The starting design is a largely helical minibinder of 94 residues. Modelling finds no reliable way to seat it on its target, an endonuclease-reverse transcriptase or possibly one domain of it.

Target: MTNNTTGISTDIRVNGEKLDLINRFKYLREIIADEGSEPEILARIAQTAAALAKLKNIWNDRNIALSSNIRLMRSLVMSTFLYACESWTLTADTERRIQAMEMRCLRKLLGIAYRDRISNEEVRNRTRQAIGPHEDLLIAVKRRKLKW

Starting design: MSELTKKFNKAASKFGYKIDDKELDFEFKRSLYLDRFERLMDFEDVLSEEEQKKFDEMIEAVKNETDNEKLEKKGKETREEMKKVIVERFKKLQ

The two are predicted to dock like this:
């Protein structure tokens, strides 16, 4: 028996609003189900952010030069985030999250808000103006993996 | 002391800062709760203004908590209340 002529399964009536609602509900369920079972890389991102948060008085101190804060932040991230990263399995998603974490840190130090709509490329340009050439965090991860 | 804490302290000691495992664990737990709340608030459009204000206050209490046991209690209560209300509101849109 073939049921292809009914059209119901091939004519899934997903208008833009219905599909959006379905996708949003799926996203909500993923958030709810994601209790305490984050991949190692995502846990490391949270741990690094937590450690950096202890130094918020430094990051907010207007008497400390921007270049000094950027160098300090990068030194701490390289020391704490990259620990044992040689064994990680990278996916497109985890690579994107690593870059996003670095960009959030740099934006905070540069005083760039979400509403400013400043691109990652411009964030890199301003960082380079402050401290000179520097290695992307994701590149540092990949370089350590190749060395092992 | 965990290897992560040791690495942080080695790098941060040049600047006169250090953290112990308890402090790192506390801040880690708080960061996980706050990250979860931020993701749930992506659905704030289904909430009333009163519900949004209630959750903003609960989240702020988690941000300001300094006691480990109270952090766990507030974090869990806030997480479960947000999940409950958001799911109920979202189901009504179907």
């Amino acid at each position: 028996m073939t049921n292809n002529t009914t059209g119901i399964s091939t004519d899934i009536r997903v208008n833009g609003e219905k599909l959006d609602l379905i996708n949003r509900f799926k996203y909500l369920r993923e958030i709810i189900a994601d209790e305490g079972s984050e991949p190692e890389i995502l846990a490391r991102i949270a741990q690094t952010a937590a450690a950096l948060a202890k130094l918020k008085n430094i990051w907010n101190d207007r008497n400390i030069a921007l270049s000094s804060n950027i160098r300090l932040m990068r030194s701490l991230v390289m020391s704490t985030f990259l620990y044992a990263c040689e064994s990680w399995t990278l996916t497109a998603d985890t690579e994107r999250r690593i870059q996003a974490m670095e960009m959030r840190c740099l934006r905070k130090l540069l005083g760039i808000a979400y509403r400013d709509r400043i691109s990652n490329e411009e964030v890199r340009n301003r960082t380079r103006q402050a401290i000179g050439p520097h290695e992307d965090l994701l590149i540092a991860v990949k370089r350590r993996k190749l060395k092992w | 002391m965990s290897e992560l804490t040791k690495k942080f302290n080695k790098a941060a000691s040049k600047f006169g800062y250090k953290i112990d495992d308890k402090e790192l664990d506390f801040e880690f737990k708080r960061s996980l709760y706050l990250d979860r709340f931020e993701r749930l608030m992506d659905f704030e459009d289904v909430l009333s203004e009163e519900e949004q204000k209630k959750f903003d206050e609960m989240i702020e209490a988690v941000k300001n908590e300094t006691d480990n046991e109270k952090l766990e209690k507030k974090g869990k209560e806030t997480r479960e209340e947000m999940k409950k209300v958001i799911v109920e509101r979202f189901k009504k849109l179907q």

All structures and binding effects here are calculated, and only experiments could confirm them. Each round makes replacements in the template, the best binder so far.

## Round 1

L4V shortens a side chain in helix 1, R36H removes a positive charge in helix 2, and Q94E makes the last residue acidic. None has established contacts. The variant is predicted to bind worse. It too lacks a defined position, so contacts offer no explanation.

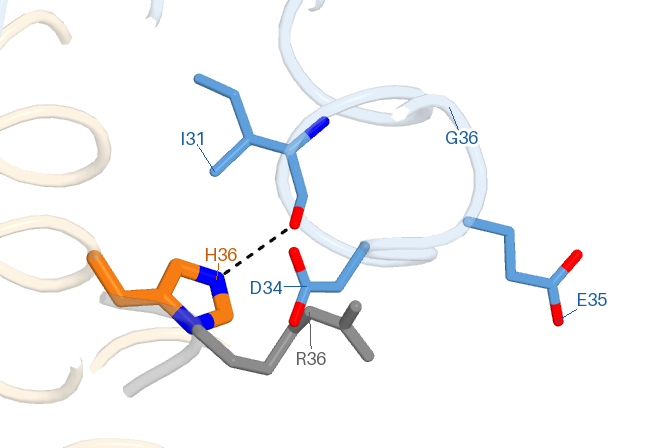
R36H near target I31 and D34, with the old side chain gray, the new one orange and target residues blue. In every panel, a dashed line is a polar contact in that particular model; some don't hold up in repeat predictions, and the text doesn't count them.

## Round 2

F15Y adds a hydroxyl in helix 1, and Y17K exchanges a loop aromatic for a cation; neither original has known partners. Predicted binding is essentially unchanged. The placement remains uncertain, and the template stays.

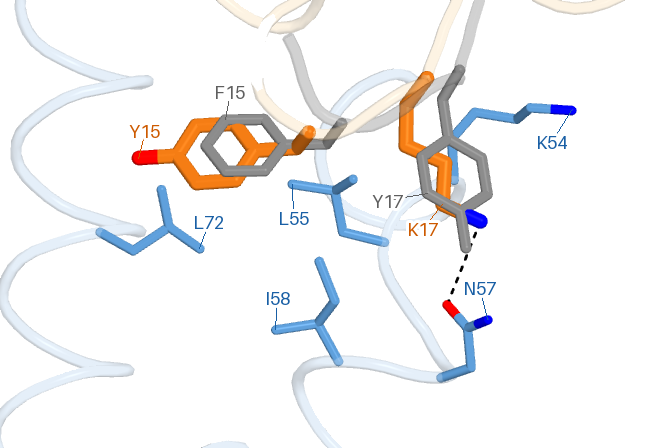
Y17K and F15Y near target K54, I58 and L72.

## Round 3

T5I in helix 1 and F90L in helix 4 again replace residues without established contacts. Together they are predicted to strengthen binding greatly, and both enter the template. The binder now settles into place, with L90 against target F25. I5 has no consistent partner but might stabilize its helix, as isoleucine suits helices better than threonine. Neither replacement can be credited alone.

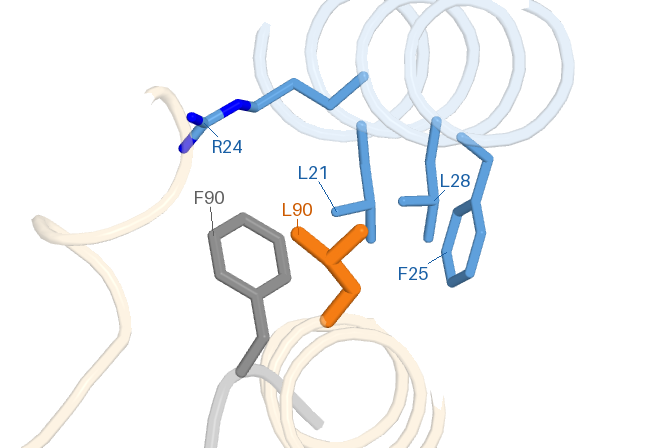
F90L beside target L21, F25 and L28.

## Round 4

F15Y, L32F and L93F enlarge three side chains. F15 lies against target R71, L72 and S75, L32 against target A43 and Q47, and L93 against target L21. The combination is predicted to weaken binding and is dropped. Y15 keeps its partners, but both new phenylalanines only graze the target, suggesting that the rings fit poorly. Despite gains elsewhere, binder K7 loses its backbone hydrogen bond to target S79, and binder R39 its salt bridge to target D34.

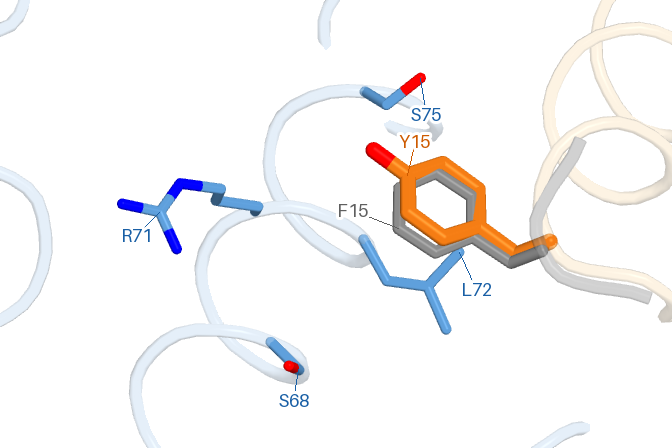
F15Y beside target R71, L72 and S75.

## Round 5

E23Q and D42E alter two acids in helix 2. E23 forms a salt bridge with target K54, while D42 hydrogen-bonds to target Y27. This variant is predicted to bind worse. E42 preserves the hydrogen bond, whereas neutral Q23 touches K54 without pairing charges, making the lost salt bridge the likelier cause.

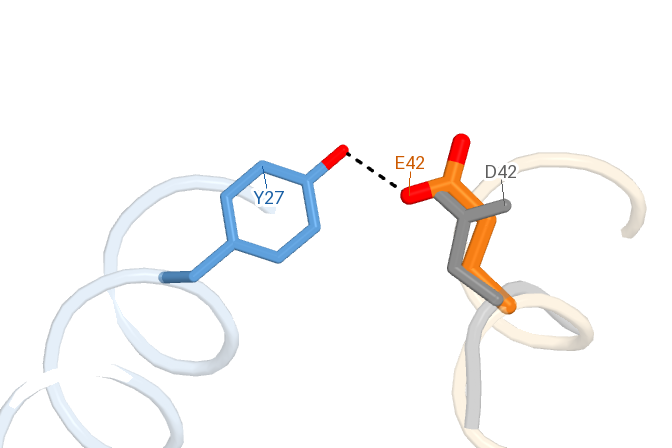
D42E beside target Y27.

## Round 6

F8M, F28H and L32Y change a largely nonpolar face. F8 meets target A51, L55 and L76; F28 meets target Q47 and A51; L32 meets target A43 and Q47. Predicted binding weakens sharply, and the binder loses its defined position. Flexible methionine and polar histidine may cover the surface around target A51 less well than two phenyl rings, though Y32 could also contribute.

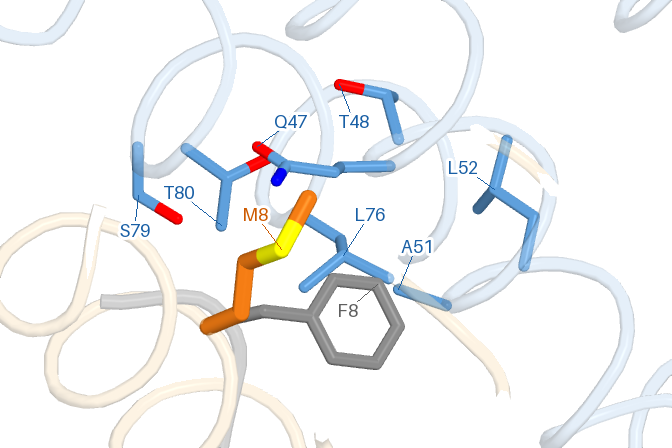
F8M among target A51, L76 and T80.

## Round 7

F28I removes the ring lying on target Q47 and A51, and L93Y replaces the leucine touching target L21. The pair is predicted to bind far worse, with no dependable placement. Both replacements of F28 accompany this collapse, hinting that its broad, nonpolar ring matters, although neither is tested alone.

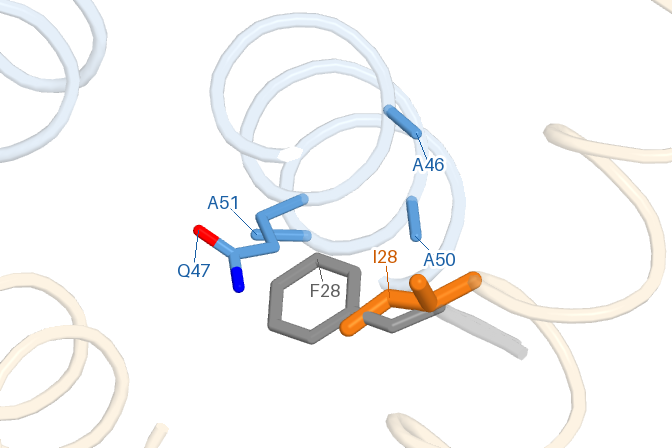
F28I near target Q47, A50 and A51.

## Round 8

D35L makes a helix 2 residue touching target A46 hydrophobic, while K91R alters one touching target F25. These replacements are predicted to weaken binding greatly. R91 keeps its partner, but L35 shifts to target L42 and I45. New salt bridges appear elsewhere, while binder K7 loses its hydrogen bond to target S79 and binder R36 leaves target D34. The leucine may pull the helix out of register, though the contacts hardly explain so large a loss.

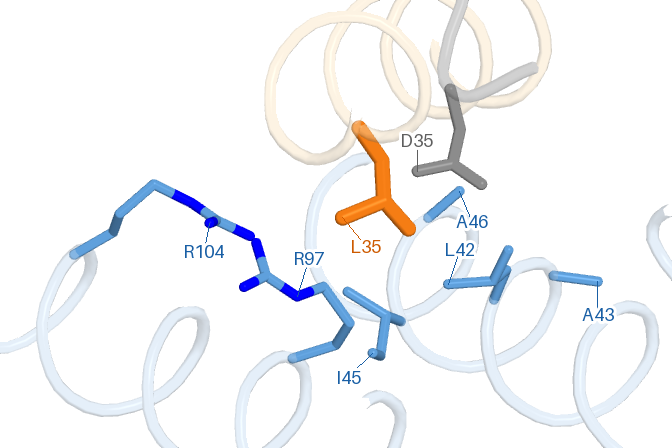
D35L near target L42, I45 and A46.

## Round 9

F43W enlarges the ring resting on target R24, Y27 and L28, and L90F restores the original residue opposite target F25. The design is predicted to bind better and becomes the template. W43 keeps the same partners, while F90 reaches target L28 as well as F25, plausibly covering more hydrophobic surface. Binder R36 gains hydrogen bonds to the backbone of target I31 and I32, and binder V87 meets I32, although binder K91 and L93 lose contact.

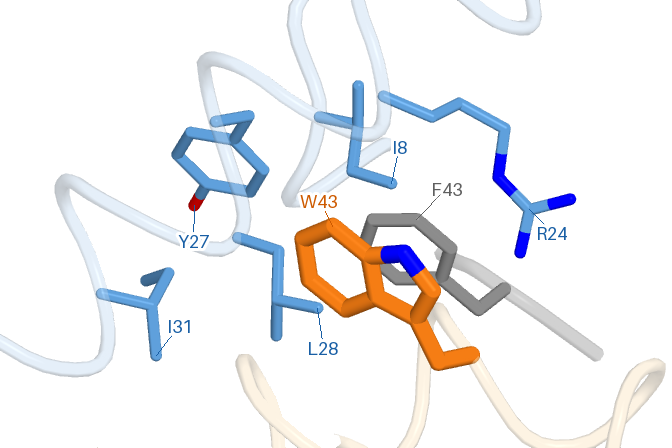
F43W beside target R24, Y27 and L28.

## Round 10

D21P puts proline at a helix 2 position with no lasting target contact, and W43F shrinks the ring on target R24, Y27 and L28. The pair is predicted to weaken binding, so the template stands. F43 keeps those partners and adds target I31, while binder V87 leaves target I32. Proline may disturb the helix, but the contacts do not settle the cause.

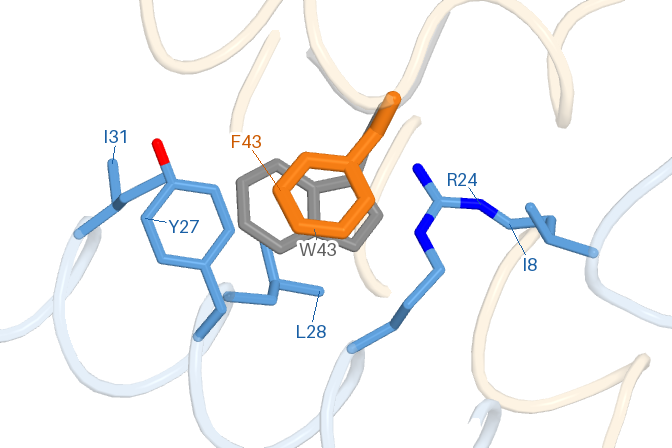
W43F beside target Y27, L28 and I31.

## Round 11

W43F, at that same patch, now accompanies K10L and S31D. K10 in helix 1 has no regular partner, whereas S31 touches target A46. The variant is predicted to bind much worse and cannot be placed reliably. One possible reason is the cost of burying aspartate's charge against a nonpolar alanine.

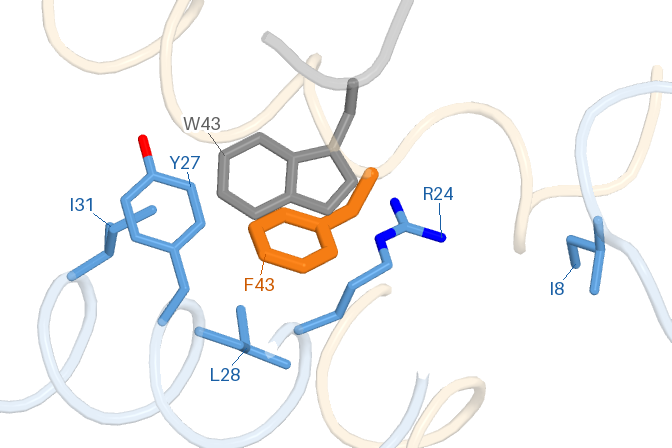
W43F with target R24, Y27 and L28.

## Round 12

K7I replaces a lysine that lies along target S79 and Y83 and hydrogen-bonds to S79 through the backbone. L32S trims the leucine on target A43 and Q47. Predicted binding stays about level, and neither is adopted. I7 keeps both neighbours without the hydrogen bond, and S32 makes only faint contact. Binder R39 loses its salt bridge to target D34, but binder F8 gains target T80, perhaps compensating.

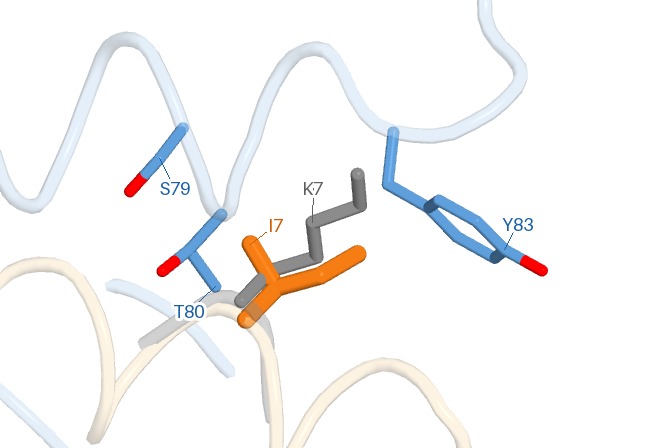
K7I beside target S79, T80 and Y83.

## Round 13

E23R reverses the charge paired with target K54, while E38V replaces a helix 2 acid that has no consistent partner. Together they are predicted to weaken binding severely, leaving the placement uncertain. Repulsion between R23 and K54 would fit the milder loss seen with Q23, although valine may also destabilize the helix.

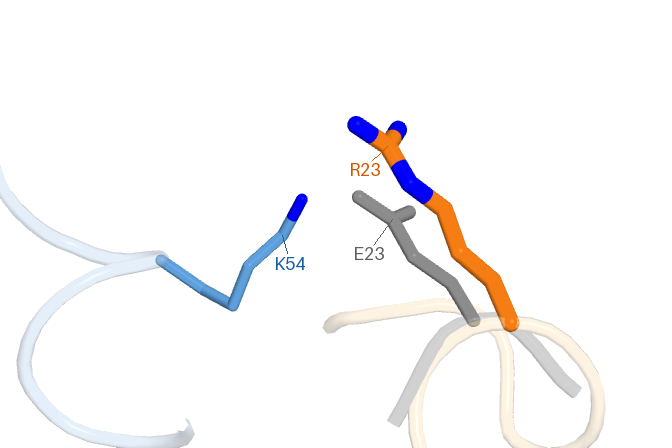
E23R opposite target K54.

## Round 14

F26L, S31A and W43F all shrink residues in helix 2. F26 has no lasting target contact, S31 touches target A46, and W43 covers target R24, Y27 and L28. The trio is predicted to strengthen binding and is carried forward.

L26 still has no partner, A31 touches target A46 and Q47, and F43 adds target I31. Binder F28 gains a backbone hydrogen bond to Q47, binder R36 shifts its backbone partner from target I31 to P39, and binder L32 loses contact. Small, helix-favoring alanine may permit a closer approach. W43F evidently can be accommodated, which casts suspicion on its companions in rounds 10 and 11.

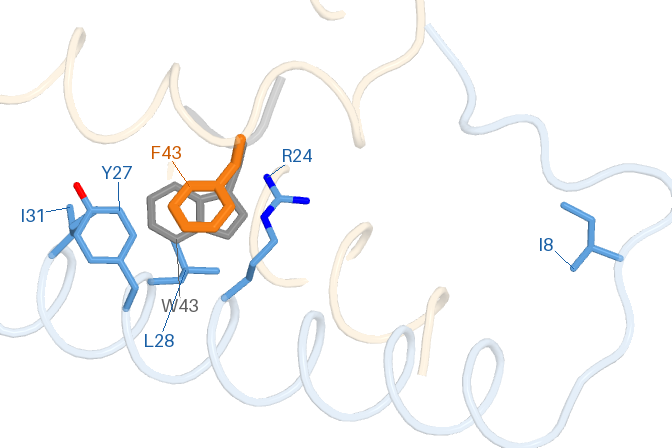
W43F among target R24, Y27, L28 and I31.

## Round 15

L24I adds a branch near the backbone where leucine touches target A51, and D45Y removes the acid paired with target R24. This design is predicted to bind far worse, with no settled position, and is set aside. Losing the salt bridge is a plausible cause, as is a poorer helical fit for isoleucine.

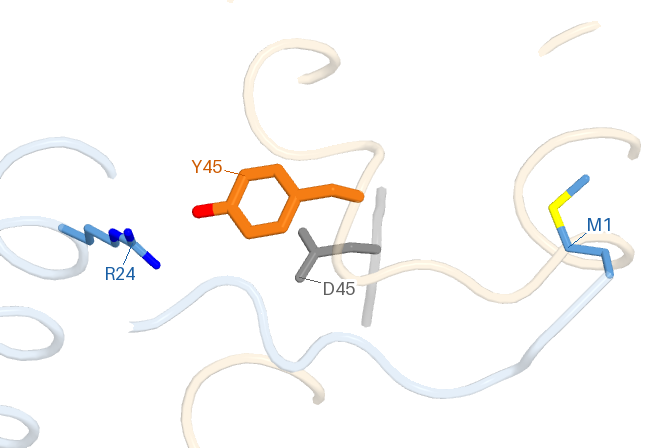
D45Y near target M1 and R24.

## The resulting interface

The best design comes from round 14 and is predicted to bind far better than the start. Because positions 43 and 90 revert to phenylalanine, it differs only by T5I, F26L and S31A.

Final design: MSELIKKFNKAASKFGYKIDDKELDLEFKRALYLDRFERLMDFEDVLSEEEQKKFDEMIEAVKNETDNEKLEKKGKETREEMKKVIVERFKKLQ

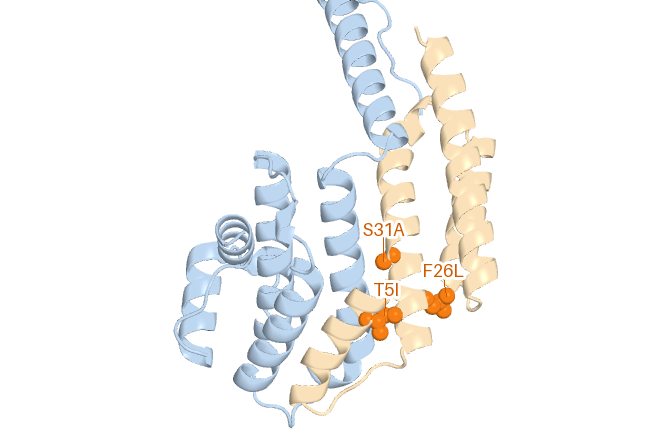
The final complex, with the target pale blue, the binder pale orange and side chains differing from the start as orange spheres.

The predictions favor hydrophobic coverage of two target regions. In one, binder F8 and F28 converge on target A51, with binder F15 and Y17 extending the coverage to target L72. In the other, aromatic residues at binder positions 43 and 90 share target L28 and reach target Y27 and F25, respectively. Between these regions, a small, uncharged residue at binder position 31 suits target A46.

Polar pairs complete the modelled interface: binder E23 with target K54, binder D45 with target R24, binder R36 with target D34, and binder D42 with target Y27. The predictions disfavor variants that remove the acids at binder positions 23 or 45, replace F8 or F28, charge position 31, put leucine at 35, or place rings at 32 or 93. Since replacements always come in groups, each preference remains an inference.